# Fitting a nanobody to a DUF3509 domain-containing protein

The surface this nanobody covers consists of a helix, a neighboring strand and nearby loops on its target, a DUF3509 domain-containing protein from Pseudomonadaceae.

Target sequence: MTTPITRNTAMRLASEAFVPYGCKVRSHEADDSFSLTVHDLQGQVVLSIENIQSTQYANPLRLAGVIGQARADLQRQGRNLDPWAMPFIPDPEVLPEAPPVY

Starting nanobody (VHH): QVQLVESGGGLVQAGGSLRLSCAASGFTFGIIRRYWYRQAPGKEREWVAAITGGRGTTRYADSVKGRFTISRDNAKNTVYLQMNSLKPEDTAVYYCNVLAFDASGDIDHYWGQGTQVTVSA

Computed backbone of the complex, before any changes:
Amino acid sequence: MTTPITRNTAMRLASEAFVPYGCKVRSHEADDSFSLTVHDLQGQVVLSIENIQSTQYANPLRLAGVIGQARADLQRQGRNLDPWAMPFIPDPEVLPEAPPVY
Amino acid sequence: QVQLVESGGGLVQAGGSLRLSCAASGFTFGIIRRYWYRQAPGKEREWVAAITGGRGTTRYADSVKGRFTISRDNAKNTVYLQMNSLKPEDTAVYYCNVLAFDASGDIDHYWGQGTQVTVSA
């Protein structure tokens, strides 16, 4: 892939990686980073990753590594997650690149 | 702004069926995932079902597998919960919940107000 993953695309991909658990993903525009919390089905936070920067999310292999480590951490807690793999990206996903500012 | 409007709750005899609906509006960049939760009096809120935005993969709590079906109509931006073979234990307020982008570009959960389902013996 020659096109870097945008912050919003990375946030969407991360939000889809922890099914069936819920999540909250917050952008930090000042330093082009985002943070992720995962919560169980009762609403308790079970994982937090802060300060995911463009050096980590713009490359699909690095983003897959960040997400994979988070999934492994949850699995060590005994949490069951649906199977997940980084999507095949011949082009960017159909997800909008633009923020929802229209 | 964003709005979730639930409907379809009511009183039904054990063994009966109900279909809940949750219509969503104001979610500019779409909804990522949709959930149904329920809360019986004196109990913690519990997850019931989920459907993803992509391929429509469904998940169910063990207590409702085989009896409940979550589905969606993307043209109407509506999620449904078909509840069959209802039991008194299914009596609860049922809540719609969606994971979606907010106005700032963050991703968060939004809750409906809930609809009462009462199953008589």
């Amino acid at each position: 892939m020659t096109t870097p993953i945008t912050r919003n695309t990375a946030m969407r991909l991360a939000s889809e990686a922890f099914v069936p658990y819920g999540c909250k993903v917050r952008s930090h525009e000042a330093d082009d980073s985002f943070s992720l919390t995962v919560h169980d089905l009762q609403g308790q936070v079970v994982l937090s990753i802060e300060n995911i920067q463009s050096t980590q999310y713009a490359n699909p292999l690095r983003l897959a590594g960040v997400i994979g480590q988070a999934r492994a951490d949850l699995q060590r807690q005994g949490r069951n997650l649906d199977p997940w793999a980084m999507p095949f990206i011949p082009d960017p996903e159909v997800l909008p690149e633009a923020p929802p500012v229209y | 702004q964003v709005q979730l409007v639930e409907s379809g709750g009511g009183l039904v005899q054990a063994g009966g069926s109900l279909r809940l609906s949750c219509a969503a509006s104001g979610f500019t960049f779409g909804i990522i995932r949709r959930y149904w939760y329920r809360q019986a009096p004196g109990k913690e809120r519990e997850w019931v079902a989920a459907i993803t935005g992509g391929r429509g993969t469904t998940r169910y709590a063990d207590s409702v597998k085989g009896r409940f079906t979550i589905s969606r109509d993307n043209a109407k931006n509506t999620v449904y919960l078909q509840m069959n073979s209802l039991k008194p234990e299914d009596t609860a307020v049922y809540y719609c919940n969606v994971l979606a982008f907010d106005a700032s570009g963050d991703i968060d959960h939004y809750w409906g107000q809930g609809t009462q389902v009462t199953v008589s013996a």

Numbering is sequential along each chain and follows no antibody scheme. At the start, the binder's CDR3 runs along the target strand from G22 to S27, while CDR1 and parts of CDR3 meet the helix around M11, R12 and S15. Every structure here is computed, and every verdict on binding comes from a prediction rather than a measurement. Each round modifies the best design so far, called the reference.

## Round 1: G105E

Against the target, the G105E form is predicted to perform far worse than the reference. G105, in CDR3, only grazes target M11, yet with glutamate there the binder has no reliable pose. The loop may need glycine's flexibility or small size.

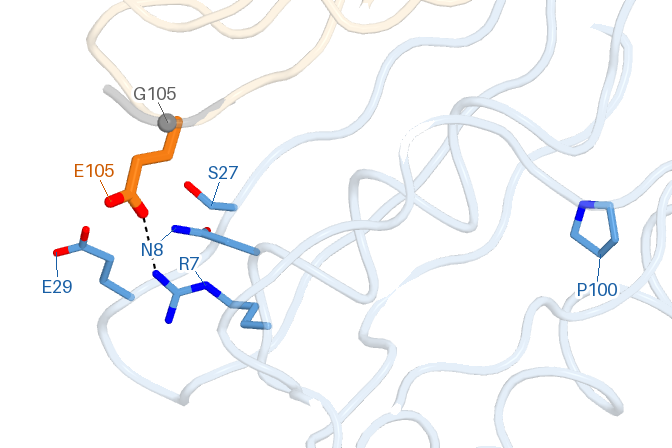
G105E, with the old residue gray, the new one orange, and target R7, N8, S27 and E29 blue. Here and below, any dashes link polar atoms that lie close in one sampled model; some don't hold up in repeat predictions, and the text doesn't count them.

## Round 2: R33I and I107L

With R33I and I107L, the binder's modelled hold on the target loosens. In CDR1, position 33 trades a hydrogen bond to the backbone of target S15 for packing against E16. In CDR3, leucine 107 keeps isoleucine's contacts with target M11 and V25 but loses S15, and the pose shifts. This round alone cannot assign blame, and the starting design remains the reference.

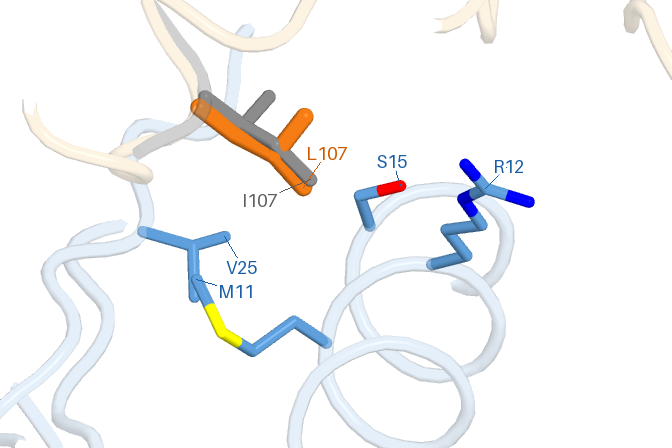
I107L beside target M11, R12, S15 and V25.

## Round 3: R33I

R33I alone is predicted to improve binding. Isoleucine again gives up the hydrogen bond to target S15 and rests against E16. Elsewhere, binder I32, L99 and R55 gain contacts with target E16, S15 and E97, respectively. A compact hydrophobic side chain may settle against the helix better than a long, charged one. R33I is carried forward, and the comparison points to I107L as the liability in round 2.

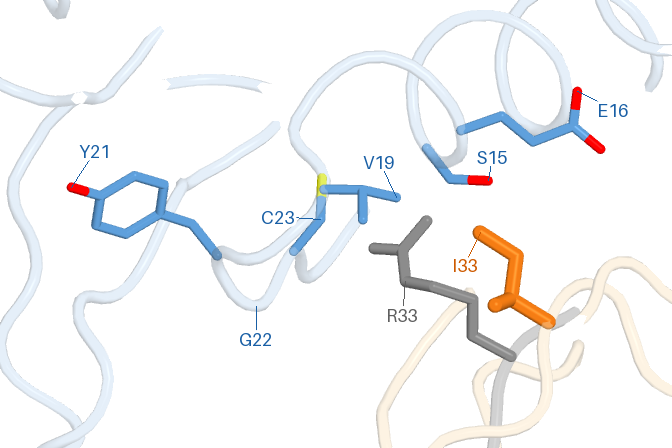
R33I with target S15, E16, V19 and C23.

## Round 4: S104Q and D106N

The computed effect of S104Q with D106N, both in CDR3, is favorable for binding. S104 brushes target S27, whereas Q104 has no lasting partner. N106 still lies against target R26 and bonds to the S27 backbone, but lacks aspartate's salt bridge to R26 and its other hydrogen bond to S27. The pose shifts, and binder R55 leaves target E97. These losses do not explain the gain, and neither substitution can be credited alone. Both join the reference.

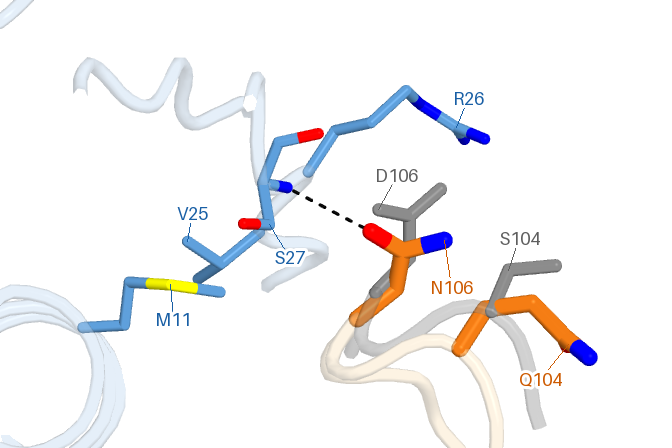
S104Q and D106N near target M11, V25, R26 and S27.

## Round 5: D108T

D108T leaves predicted affinity greatly diminished versus the reference. D108, in CDR3, lies against target K24, and the threonine variant cannot be placed with confidence. A negative charge beside that lysine may matter, or threonine's branching may fit poorly.

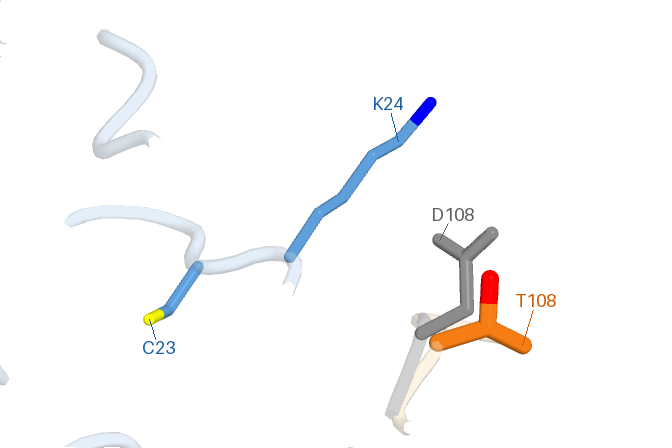
D108T overlaid on the reference pose, with target C23 and K24.

## Round 6: D108G

The D108G form also performs far worse than the reference in the prediction. Glycine removes the side chain that meets target K24, and no dependable pose emerges. Branching cannot explain both results, so losing aspartate itself is the likelier cause.

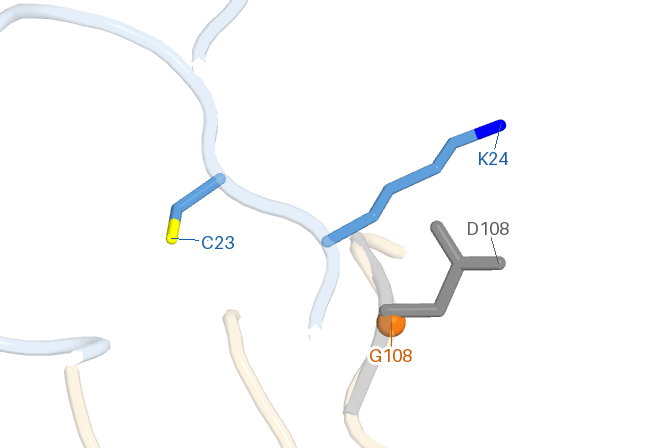
D108G superimposed on the reference pose beside target C23 and K24.

## Round 7: R55Y and D108F

With R55Y and D108F, the expected hold on the target loosens sharply. In the reference, R55 of CDR2 skims target P87 and F88 while D108 meets K24; the variant has no trustworthy placement. The two effects cannot be separated, although the result fits the other replacements of D108. Neither substitution is kept.

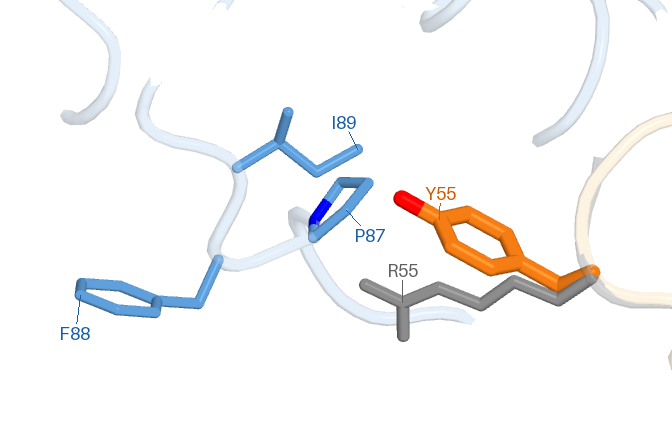
R55Y laid onto the reference pose near target P87, F88 and I89.

## Round 8: I31L

I31L is predicted to impair binding severely. Neither isoleucine nor leucine at this CDR1 position touches the target consistently, but the pose shifts and binder F101 loses its packing against target R12. The effect appears indirect: I31 may help shape the loops that present other residues to the helix.

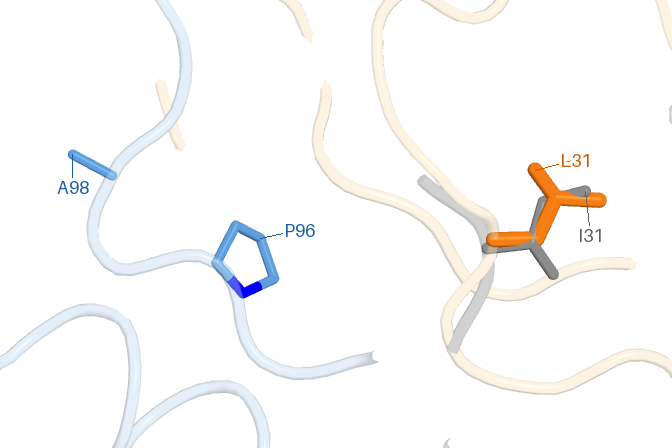
I31L with target P96 and A98.

## Round 9: I107L

With I107L alone, computed affinity falls far below that of the reference. I107 nestles among target M11, S15 and V25 and pairs its backbone with that of V25, linking helix and strand. Here the leucine variant finds no convincing pose. Isoleucine branches closer to the backbone and favors extended conformations, which may explain why its isomer is a poor replacement both here and in round 2.

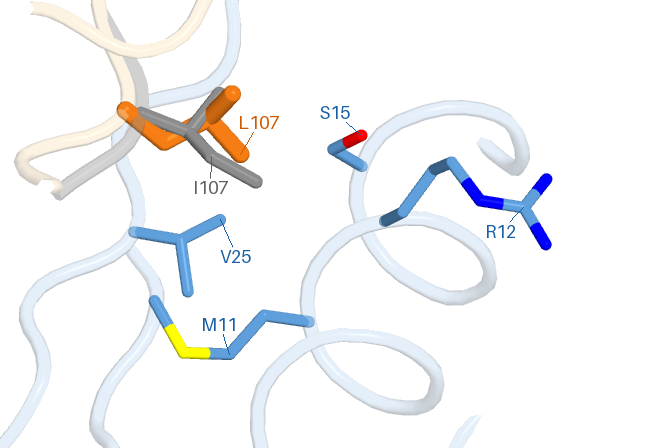
I107L overlaid on the reference pose among target M11, R12, S15 and V25.

## Round 10: L99Q

The predicted effect of L99Q is strongly favorable for binding. Leucine at this CDR3 position simply leans on target S15. Glutamine keeps that contact and adds hydrogen bonds to the backbones of target S15 and C23, while binder D108 regains the salt bridge with target K24 that it has in the starting design. The amide seems to satisfy polar backbone groups that a hydrocarbon cannot. L99Q enters the reference.

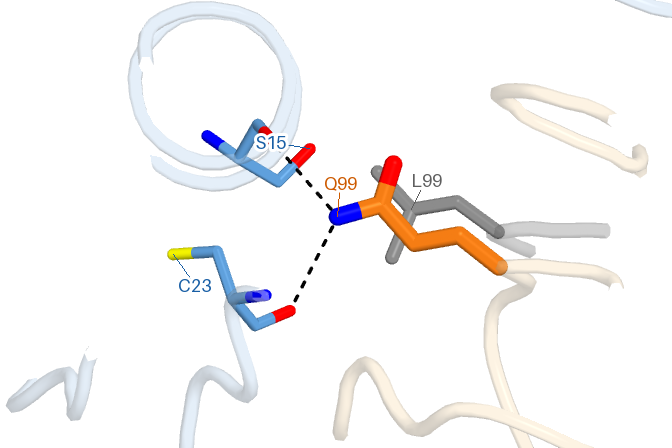
L99Q with target S15 and C23.

## Round 11: A50V

Against the target, the A50V form is expected to perform worse than the reference. A50, in CDR2, scarcely reaches target V19, whereas valine packs against it. The added contact does not account for the decline, though the extra bulk may crowd its surroundings. Alanine stays.

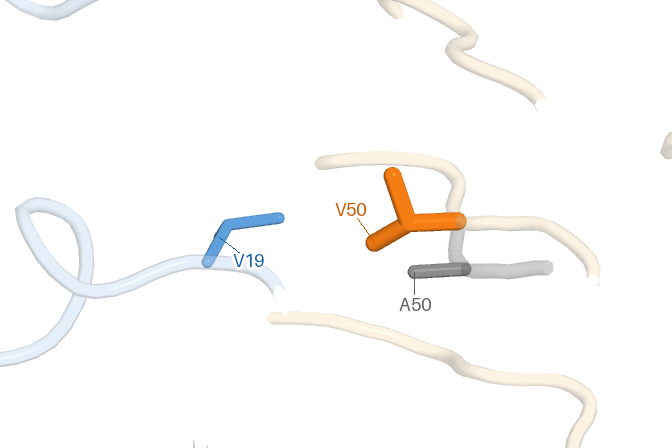
A50V next to target V19.

## Round 12: Q99Y

With Q99Y, the binder's modelled grip loosens greatly. Tyrosine removes the amide that bonds to the backbones of target S15 and C23, and the complex has no reliable arrangement. Its hydroxyl can form hydrogen bonds, but the rigid ring is probably too large for this space.

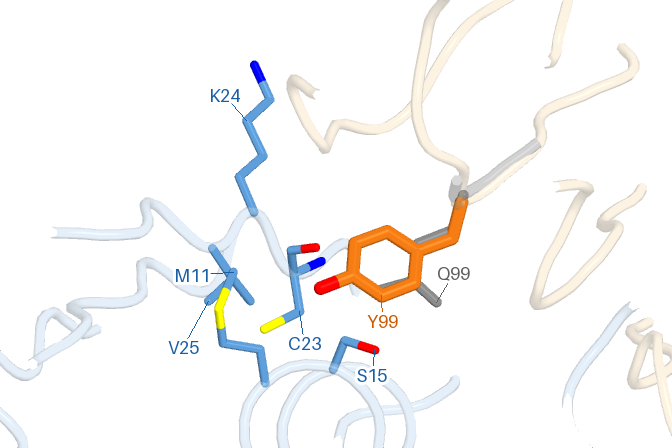
Q99Y laid onto the reference pose with target M11, S15, C23, K24 and V25.

## Round 13: I32Y

I32Y is predicted to weaken binding by a wide margin. I32, in CDR1, sits against target R12 and E16, whereas tyrosine makes no sustained contact. The pose shifts, and binder framework residues E44 and R45 lose target Q42. A ring that fits poorly at the helix may thus disturb another part of the interface.

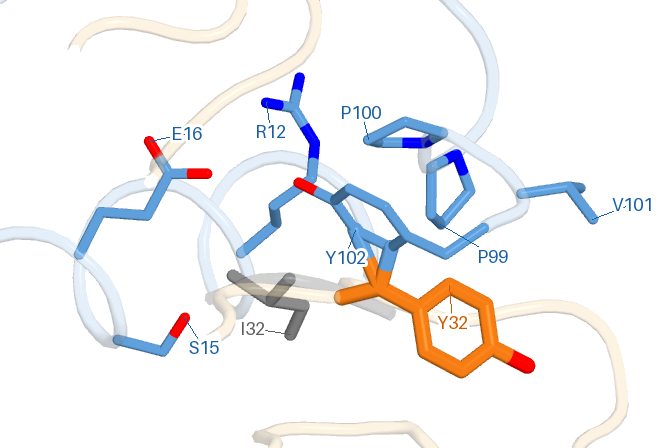
I32Y with target R12, S15, E16 and P99 to Y102.

## Round 14: I33F and Q99E

Together, I33F and Q99E have a strongly unfavorable computed effect on binding. In the reference, I33 meets target E16 and Q99 bonds to the target backbone; the variant cannot be reliably positioned. Phenylalanine may be too bulky, and charged glutamate cannot donate hydrogen bonds to backbone carbonyls as glutamine can. Either or both could be responsible.

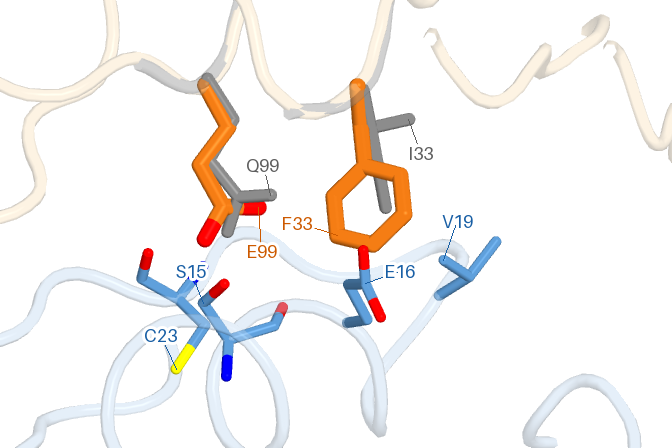
I33F and Q99E overlaid on the reference pose with target S15, E16, V19 and C23.

## Round 15: G30S

With G30S, predicted affinity stays about level with the reference. G30, in CDR1, has no regular target partner, and serine only brushes target R12. The position seems to tolerate a small side chain without profiting from it, and the reference keeps glycine.

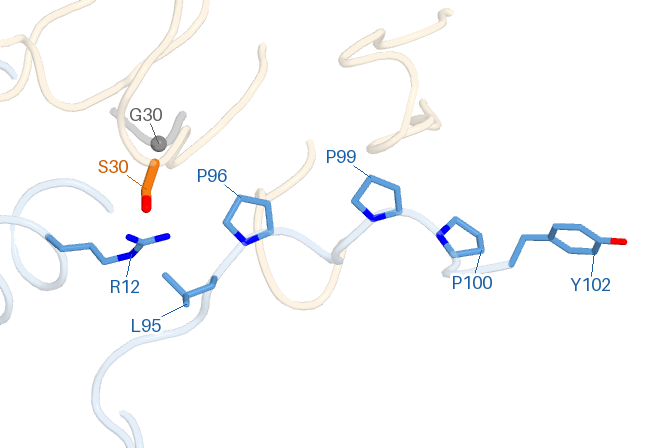
G30S near target R12, L95, P96 and P99.

## Round 16: N106S

The N106S form is predicted to perform worse than the reference. Serine preserves the hydrogen bond to the backbone of target S27 but loses asparagine's packing against R26. It is probably too short to do both jobs, and N106 stays.

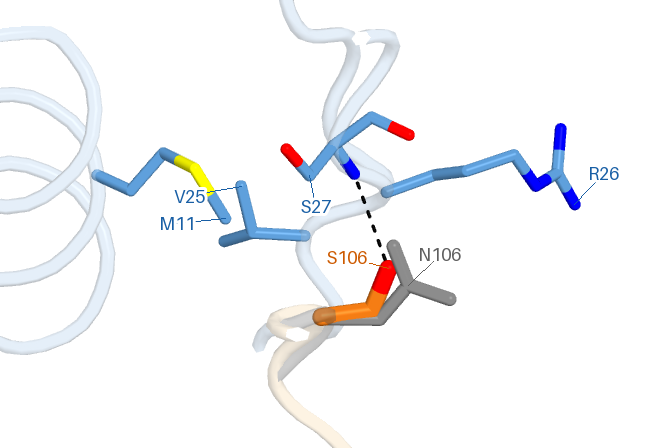
N106S beside target M11, V25, R26 and S27.

## Round 17: G30S and Q99L

With G30S and Q99L, the computed hold on the target loosens. S30 again grazes target R12, while L99 touches S15 without glutamine's hydrogen bonds. Binder Y37 and R45 lose their hydrogen bonds to target P20 and Q42, and binder H109 loses its packing against C23, although binder E44 gains a bond to Q42. Since G30S alone is roughly neutral, the return to leucine is the likely cause. Neither substitution is kept.

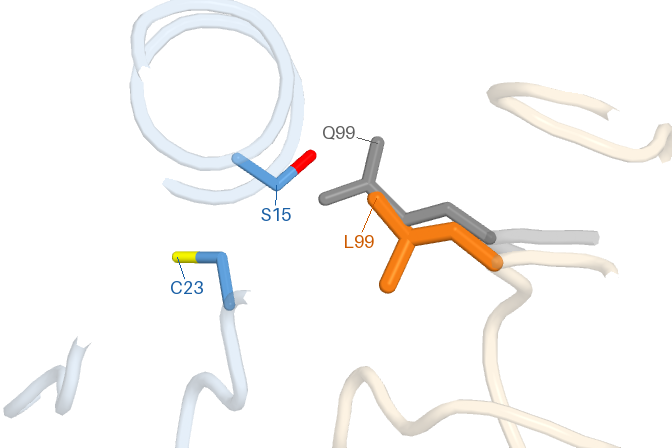
Q99L with target S15 and C23.

## What this target wants from a binder

The best design is the reference from round 10, carrying R33I, L99Q, S104Q and D106N. It is predicted to bind far better than the starting nanobody, and its interface is modelled with confidence.

Final sequence: QVQLVESGGGLVQAGGSLRLSCAASGFTFGIIIRYWYRQAPGKEREWVAAITGGRGTTRYADSVKGRFTISRDNAKNTVYLQMNSLKPEDTAVYYCNVQAFDAQGNIDHYWGQGTQVTVSA

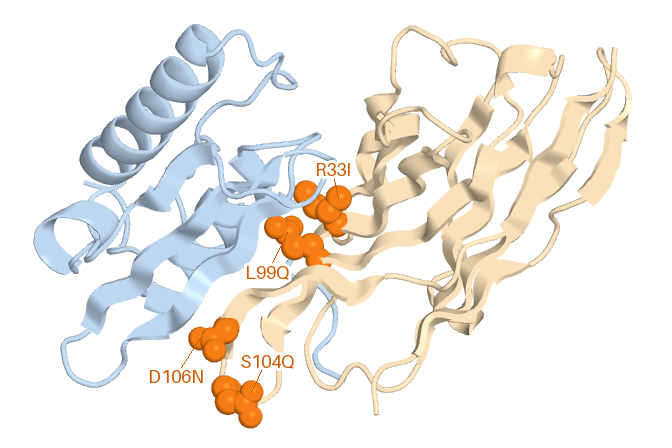
The whole final complex, with the target pale blue, the binder pale orange, and side chains that differ from the start as orange spheres.

The predictions favor a CDR3 that follows the target strand and hydrogen-bonds to its backbone. They prefer a neutral amide at binder position 99 to bridge target S15 and C23, isoleucine at 107 to fit among M11, S15 and V25, and aspartate at 108 beside K24. At 106, asparagine reaches both target R26 and S27 and fares better than serine. Binder H109 also bonds to the target C23 backbone, though no round varies it.

Along the helix, the predictions favor medium-sized aliphatic side chains, with binder I32 against target R12 and E16, and binder I33 against E16. Other contacts are present but untested: binder F101 meets target R12, binder R59 forms a salt bridge with target D82, and framework residues Y37, E44, R45 and W47 cover target P20, L41 and Q42.

The predictions disfavor tyrosine at binder positions 32 and 99, valine at 50, glutamate at 105, and every tested replacement of D108. They also caution against treating leucine and isoleucine as interchangeable, whether at 107 within the interface or at 31, which has no lasting contact with the target.